Biochemist: The starting design is a 74-residue minibinder against a MarR family transcriptional regulator.

Target: MSGSSSGTGGDKTEAKTRAEAPKERTDAVERLTAAGRENSAATVMFHSAVAARQGLSATESKTLDLLERGGPLTAKELAARTELAPASVTGLVDRLEGKGFVRRVKHPTDKRRVLIEIRREKLADLAAVFEDWKREVDELCEEFTVAELETVIRFFQGATERQRRATARLAE

Starting design: SSFLKLMELFFEFLSNALFMTPEDRKEGAEFLKREMEKRGASAELGRTFLKIYKKVFGDDPDVEKAFEEFIKSQ

Predicted starting complex, target first:
């Protein structure tokens, strides 16, 4: 009854045995492929939702890069590095602050001056969704034996490796 | 943007990690290390990523090593 290439003698009995074995494997592979496509689409939508909820302009993104790599800056320093008028920098910082990416802090040696610094806690805020998601997946995994989980892991590893090879071939 | 790209790569790694072997998680963390180095990310970003990973997945010495190596290299 399992998938093998042999046909059946007596045309009816053996044909049933061989035909059912290839069909069972074909059906299982089709269901696996469909599930994989659905999971990939859901994963892409999840990652896109994280990125899309940020809704950052090119200038906002450049500002975050400057603050991430160079540390806190004054509005004057940001204006110089982004090549924006000072009034435009105020609006830029207000938008980034409203989105939770930056904060205004007092300058450490001159309390009359304000520094803009990246708010890395934003990443932790976003990560809370992943904590909940992991809890749900942990609960799902409890429905499976260790052997079943190891089989799923092996499949994902093989698929990932093959996808990476295909990606590399496209870059050639 | 480097910051946004690194954020996307990190959360992609988090979402996939449950279905990876320890070796694949190590490889993913090493990939992130190289991306952070290439893009000039701060040590503070590396520490933030590591803190988040540990909160979600707990202790993982190979992943921690990759992030700690990046942090120390800054």
């Amino acid at each position: 009854m399992s998938g093998s290439s042999s046909g059946t003698g007596g045309d009816k009995t053996e044909a049933k045995t061989r035909a059912e074995a290839p069909k069972e494997r074909t059906d299982a592979v089709e269901r696996l492929t469909a599930a994989g496509r659905e999971n990939s689409a859901a994963t892409v939508m999840f990652h896109s939702a994280v990125a899309a909820r940020q809704g950052l302009s090119a200038t906002e993104s450049k500002t975050l890069d400057l603050l991430e790599r160079g540390g806190p800056l004054t509005a004057k320093e940001l204006a110089a590095r982004t090549e924006l008028a000072p009034a435009s920098v105020t609006g830029l910082v207000d938008r980034l602050e409203g989105k939770g990416f930056v904060r205004r802090v007092k300058h450490p040696t001159d309390k009359r001056r304000v520094l803009i610094e990246i708010r890395r806690e934003k990443l932790a805020d976003l990560a809370a969704v992943f904590e909940d998601w992991k809890r749900e997946v942990d609960e799902l995994c409890e429905e499976f034996t260790v052997a079943e989980l190891e089989t799923v892991i092996r499949f994902f590893q093989g698929a990932t490796e093959r996808q990476r090879r295909a990606t590399a071939r496209l870059a050639e | 943007s480097s910051f946004l790209k690194l954020m996307e790569l990190f959360f992609e790694f988090l979402s996939n990690a449950l279905f990876m072997t320890p070796e694949d998680r190590k490889e993913g963390a090493e990939f992130l290390k190289r991306e952070m180095e290439k893009r000039g990310a701060s040590a503070e970003l590396g520490r933030t990523f590591l803190k988040i990973y540990k909160k979600v997945f707990g202790d993982d010495p190979d992943v921690e090593k990759a992030f700690e190596e990046f942090i120390k290299s800054q």

How does it sit?

Structural biologist: All structures and binding effects here are computed, not measured. The binder's first helix makes much of the interface. Its Phe3 nestles among target Leu64, Phe101, Ile118 and Leu123, while its Phe11 meets target Leu123, Leu126, Ala127 and Phe130. The binder's N-terminus hydrogen-bonds to target Asp65, and its third helix runs from target Arg120 to Lys134.

Biochemist: Taking that as the baseline, is Phe3Ile with Phe11Val harmful or helpful to the complex?

Structural biologist: Harmful, by prediction. Binder position 3 loses target Phe101, Ile118 and Leu123, and position 11 trades target Leu123, Ala127 and Phe130 for His47 and Val50. Both replacements are beta-branched, which may suit this helix poorly, but their effects can't be separated.

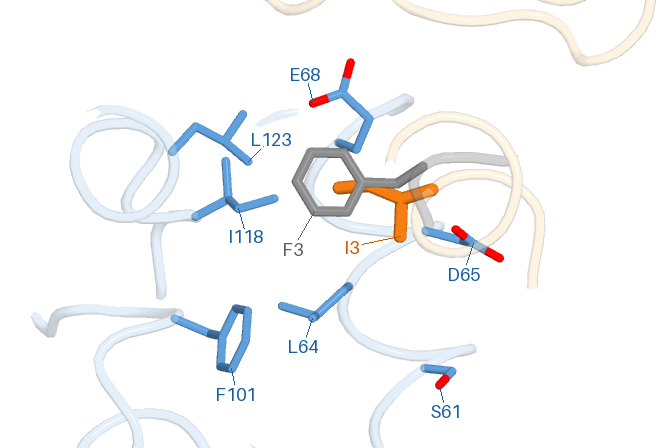
Phe3Ile near target Leu64, Phe101 and Ile118, with the old side chain gray, the new one orange and target residues blue. The close-ups each come from a single predicted structure, whose polar contacts are dashed; some don't hold up in repeat predictions, and the text doesn't count them.

Biochemist: So if I introduce Ser15Ala, does binding go down?

Structural biologist: No, predicted binding goes up, and this becomes the baseline. This first-helix residue gives up contacts with target His47, Phe130 and Trp133 and meets Phe46 instead, while binder Glu12 takes over hydrogen bonding to target His47. A small nonpolar group probably suits these aromatic surroundings.

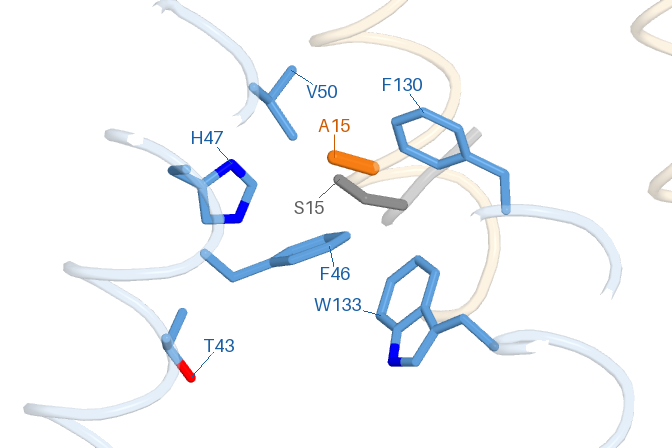
Ser15Ala among target Phe46, His47, Phe130 and Trp133.

Biochemist: True or false: Met7Leu makes it a weaker binder.

Structural biologist: True, it is predicted to be far weaker. Leucine keeps target Leu123 but loses Gln54, and binder Phe3 and Phe11, flanking it along the helix, also shed contacts. Its branched shape may unsettle that face.

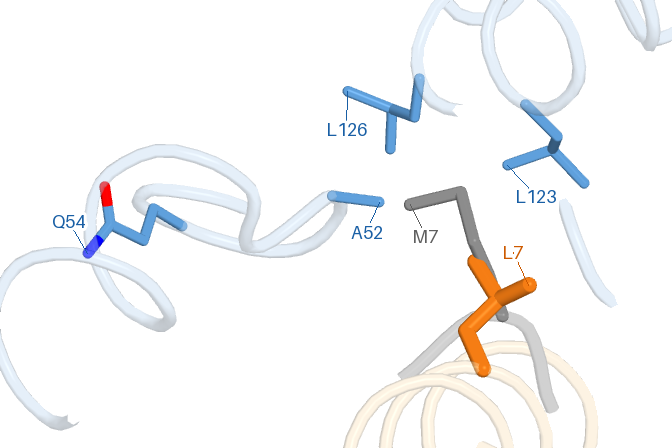
Met7Leu beside target Gln54 and Leu123.

Biochemist: Does Phe11Leu with Ala15Lys hurt or help?

Structural biologist: It hurts predicted binding greatly. Binder Leu11 loses target Leu123 and Ala127, while binder Lys15 leaves target Phe46 for Thr43, His47 and Phe130. The hydrogen bond from binder Glu12 disappears too. A long, charged chain may be awkward here, though either mutation could be responsible.

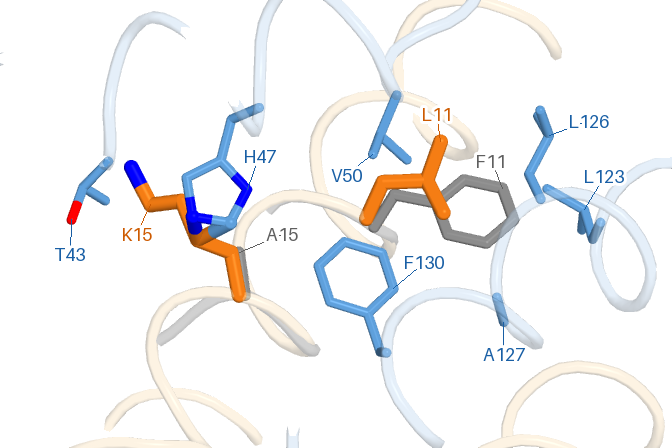
Phe11Leu and Ala15Lys with target His47, Leu126 and Phe130.

Biochemist: If I introduce Glu8Ser, does binding drop?

Structural biologist: No, it is expected to hold steady, and the baseline stays. Binder Glu8 only grazes target Ala51 and serine makes no lasting contact, so little seems at stake.

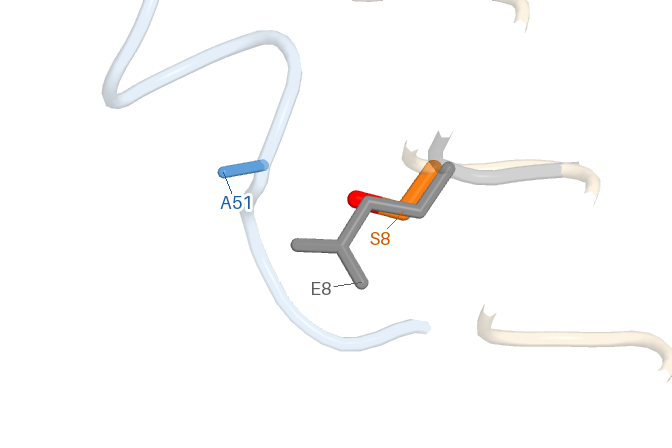
Glu8Ser near target Ala51.

Biochemist: True or false: Phe3Val with Leu45Phe weakens binding.

Structural biologist: True, as modelled. Valine falls short of target Phe101 and Ile118, and binder Met7 loses target Gln54. On the third helix, the new phenylalanine touches target Glu68 just as leucine does. That hints at position 3 without isolating it.

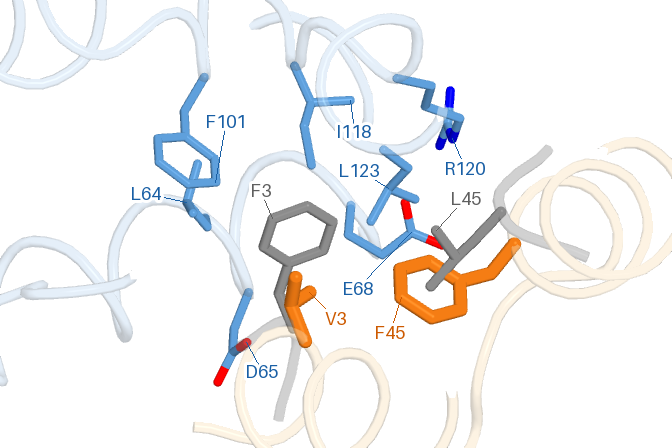
Phe3Val and Leu45Phe with target Glu68, Phe101 and Ile118.

Biochemist: Are Glu8Ile, Phe11Leu and Leu45Glu together harmful or helpful?

Structural biologist: Very harmful in the prediction, which yields no reliable placement and thus no contacts to compare. Removing the ring at binder position 11 may matter, as may putting a negative charge beside target Glu68.

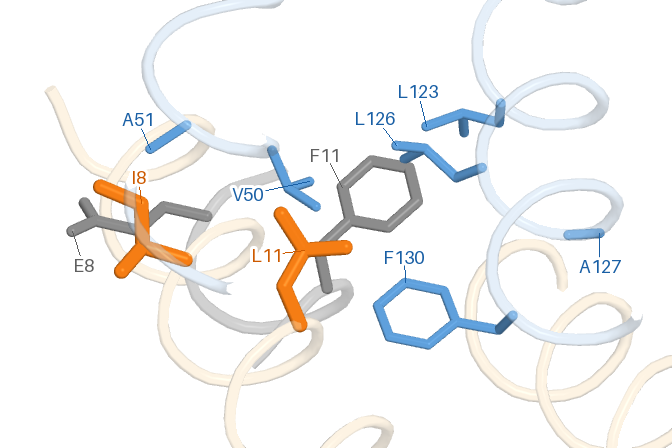
Phe11Leu and Glu8Ile with target Ala51, Leu126 and Phe130.

Biochemist: So with Leu4Arg, Leu18Pro and Phe31Lys, does binding go down?

Structural biologist: No, computed binding rises, and all three join the baseline. Binder Arg4 keeps target Ser61 but loses Leu56. Binder Pro18 keeps target Lys134 and Val137 but releases Trp133, while binder Ala15 gains a backbone hydrogen bond to that tryptophan and contact with target Phe130. Binder Lys31, in the second helix, has no steady target contact, like its predecessor. Proline may reseat the end of the first helix, but no single mutation can take the credit.

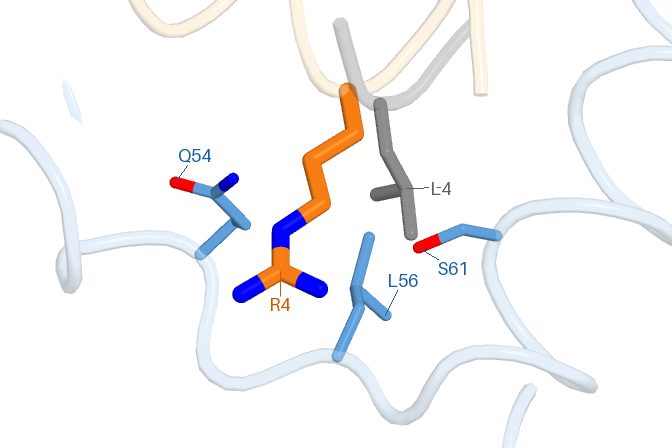
Leu4Arg beside target Gln54, Leu56 and Ser61.

Biochemist: True or false: Phe3Lys with Phe19Ile gives a weaker binder.

Structural biologist: True, far weaker by prediction, with no dependable binding arrangement. In the baseline, binder Phe3 touches target Leu64, Ile118 and Leu123, and binder Phe19 rests against target Trp133 and Val137. Bringing charge into one greasy patch and removing a ring from the other could both be costly.

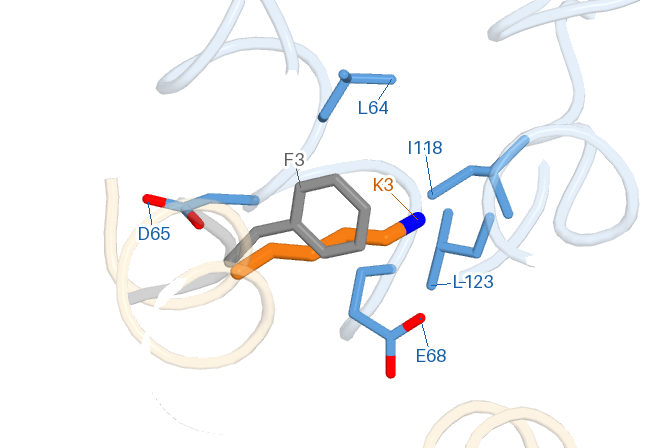
Phe3Lys laid onto the earlier design's pose, near target Leu64, Ile118 and Leu123.

Biochemist: Do Ala15Met, Phe49Tyr and Phe57Asp harm or help the complex?

Structural biologist: They are predicted to harm it severely, and the binder's position becomes uncertain. Methionine may crowd target Phe46 and Phe130. The other mutations add polarity where binder phenylalanines meet target Leu123 and Lys134, so the cause stays open.

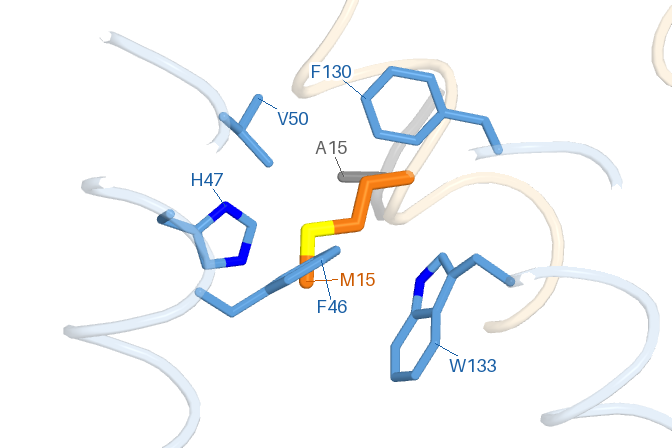
Ala15Met overlaid on the earlier pose, among target Phe46, Phe130 and Trp133.

Biochemist: If I introduce Phe3Leu alone, does binding fall?

Structural biologist: No, modelled binding holds steady, and the baseline keeps Phe3. Leucine retains target Leu64, Glu68 and the backbone hydrogen bond to Asp65, while losing Ile118 and Leu123. Apparently neither the ring nor its longer reach is essential.

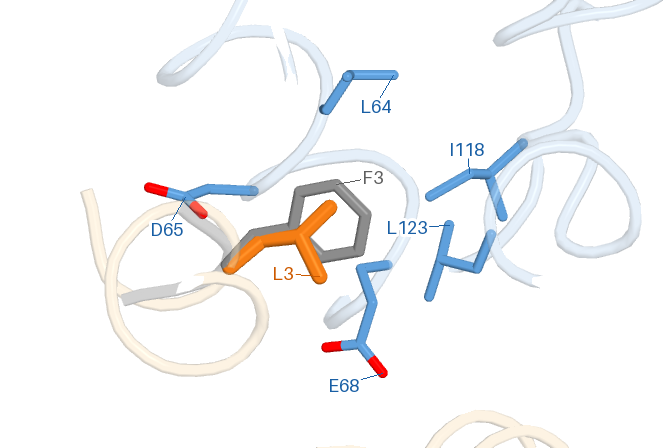
Phe3Leu near target Leu64, Asp65 and Glu68.

Biochemist: True or false: Phe3Ile with Phe11Trp weakens binding.

Structural biologist: True, and the predicted loss is large. Isoleucine loses target Ile118 and Leu123, but so does the tolerated leucine. Tryptophan swaps target Arg53 and Ala127 for Val50 and Leu123, and binder Ala15 loses target Phe130. Beta-branching, the bulkier ring or both may be to blame.

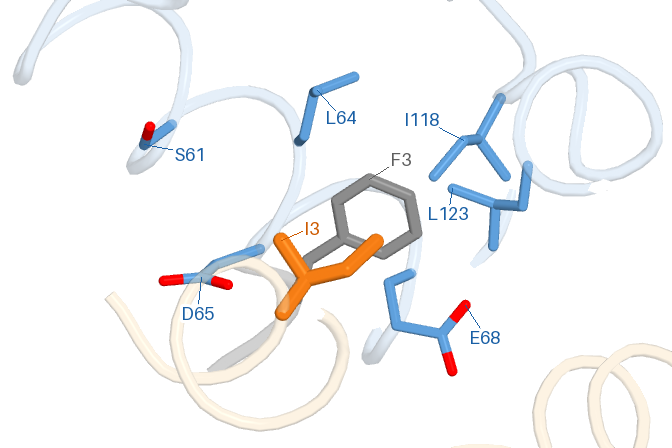
Phe3Ile with target Leu64, Ile118 and Leu123.

Biochemist: Is a design with Arg4Met, Ala15Ser and Ala41Gly harmed or helped?

Structural biologist: Badly harmed, by prediction. Methionine moves from target Ser61 to Ala52, Arg53 and Leu56, and binder Met7 loses target Gln54. The loop glycine only brushes target Glu68 and Arg69. Serine regains its hydrogen bond to target His47, yet the earlier single mutation favors alanine, so this reversal probably contributes.

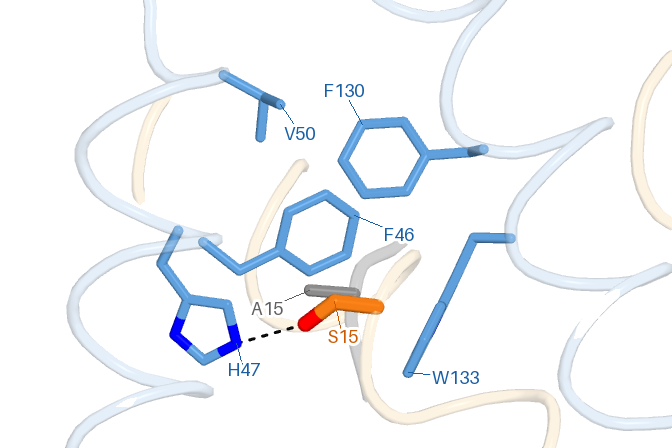
Ala15Ser among target Phe46, His47 and Trp133.

Biochemist: So if I introduce Asn16Tyr and Arg39Glu, does binding go down?

Structural biologist: Yes, it is expected to drop. The first-helix tyrosine builds contact with target Thr43 and His47, but binder position 39, in the second helix, loses its backbone hydrogen bond to target Arg69. That loss may outweigh the added packing.

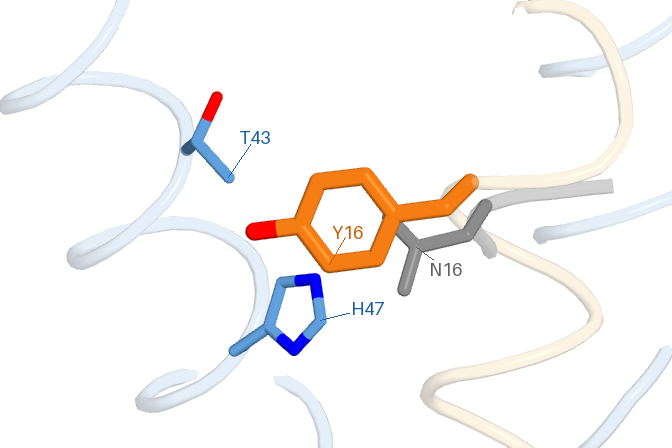
Asn16Tyr beside target Thr43 and His47.

Biochemist: True or false: Ser1Thr with Glu12Asp makes it weaker.

Structural biologist: True, as computed. Threonine touches target Ser61, Lys62 and Asp65 but lacks serine's hydrogen bond to that aspartate. Binder Asp12 preserves the bond to target His47, making the N-terminal change the likelier, though unproven, cause.

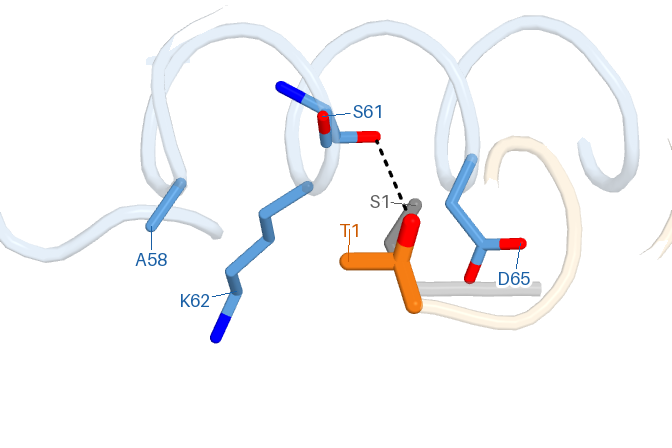
Ser1Thr near target Ser61, Lys62 and Asp65.

Biochemist: Are Ala15Leu, Pro18Lys and Phe49Leu harmful or helpful?

Structural biologist: Strongly harmful in the prediction, with no trustworthy placement. Leucine may be too large beside target Phe46, lysine may repel target Lys134, and binder position 49 loses its ring beside target Leu123. These remain conjectures.

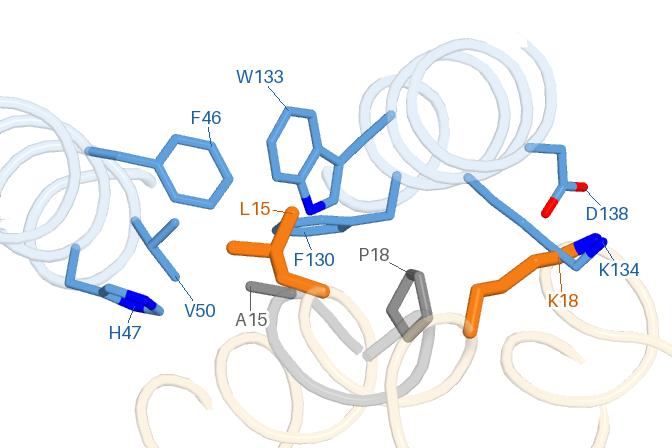
Ala15Leu and Pro18Lys laid onto the earlier pose, near target Phe46, Trp133 and Lys134.

Biochemist: With Arg4Asp, Leu14Tyr and Ile52Phe, does binding decline?

Structural biologist: Yes, predicted binding falls sharply, and no clear arrangement emerges to explain it. Larger rings might crowd target Phe130, where binder Leu14 sits, or target Leu123 and Ala124, where binder Ile52 sits. The charge reversal near target Ser61 could also matter.

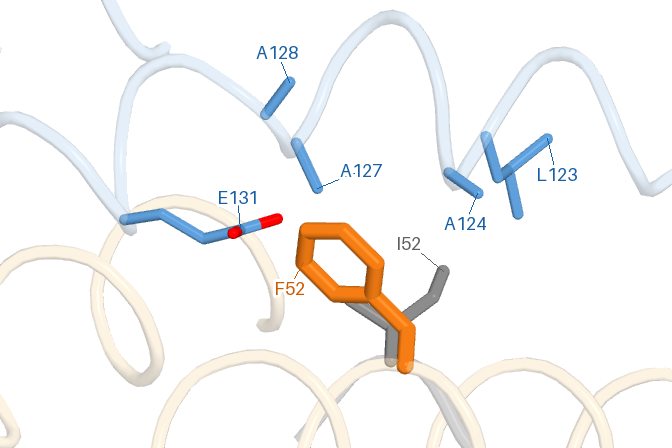
Ile52Phe overlaid on the earlier pose, beside target Leu123, Ala124 and Ala127.

Biochemist: True or false: Met7Ala with Glu44Asp makes a weaker binder.

Structural biologist: False, it is predicted to be stronger, and both enter the baseline. Binder Asp44, on the third helix, adds a salt bridge to its contact with target Arg120. Binder Ala7 keeps target Gln54, to which binder Arg4 now makes a backbone hydrogen bond. Target Leu123 loses binder positions 7 and 49 but regains binder Phe11, and binder Phe3 recovers target Phe101. Alanine may let its neighbors settle while the shorter acid pairs better, but neither effect is isolated.

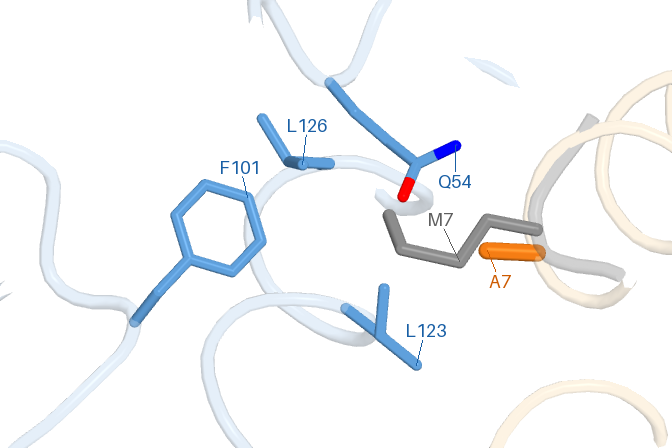
Met7Ala with target Gln54, Phe101 and Leu123.

Biochemist: Which design is best overall?

Structural biologist: This one, predicted to bind far better than the start. It carries Leu4Arg, Met7Ala, Ser15Ala, Leu18Pro, Phe31Lys and Glu44Asp.

Final design: SSFRKLAELFFEFLANAPFMTPEDRKEGAEKLKREMEKRGASADLGRTFLKIYKKVFGDDPDVEKAFEEFIKSQ

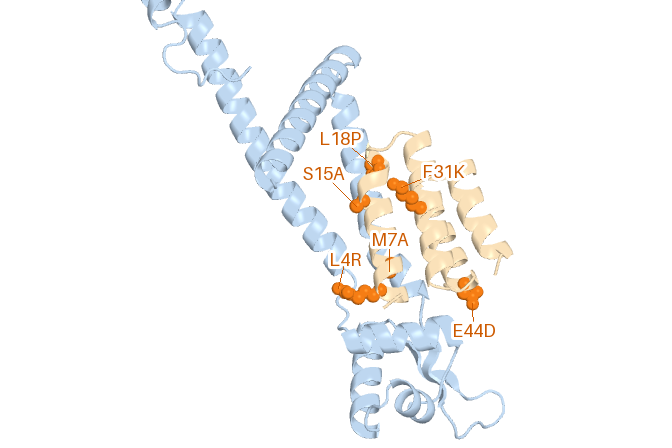
The whole final complex, with the target pale blue, the binder pale orange and side chains that differ from the start as orange spheres.

Biochemist: So what does this target want from a binder?

Structural biologist: The predictions favor a first helix with a closely fitted nonpolar face: phenylalanine or leucine at binder position 3, phenylalanine at 11 and alanine at 15. Polar contacts surround it, from binder Ser1 to target Asp65, binder Glu12 to target His47, binder Arg39 through a backbone bond to target Arg69, and binder Asp44 to target Arg120. The binder's Arg4, Ala7, Pro18, Lys31 and Asp44 are supported only in combination.

The predictions disfavor leucine at binder position 7 and serine at 15. With less certainty, since the mutations come in groups, they also argue against charge or beta-branching at 3, smaller or larger replacements at 11, and long side chains at 15.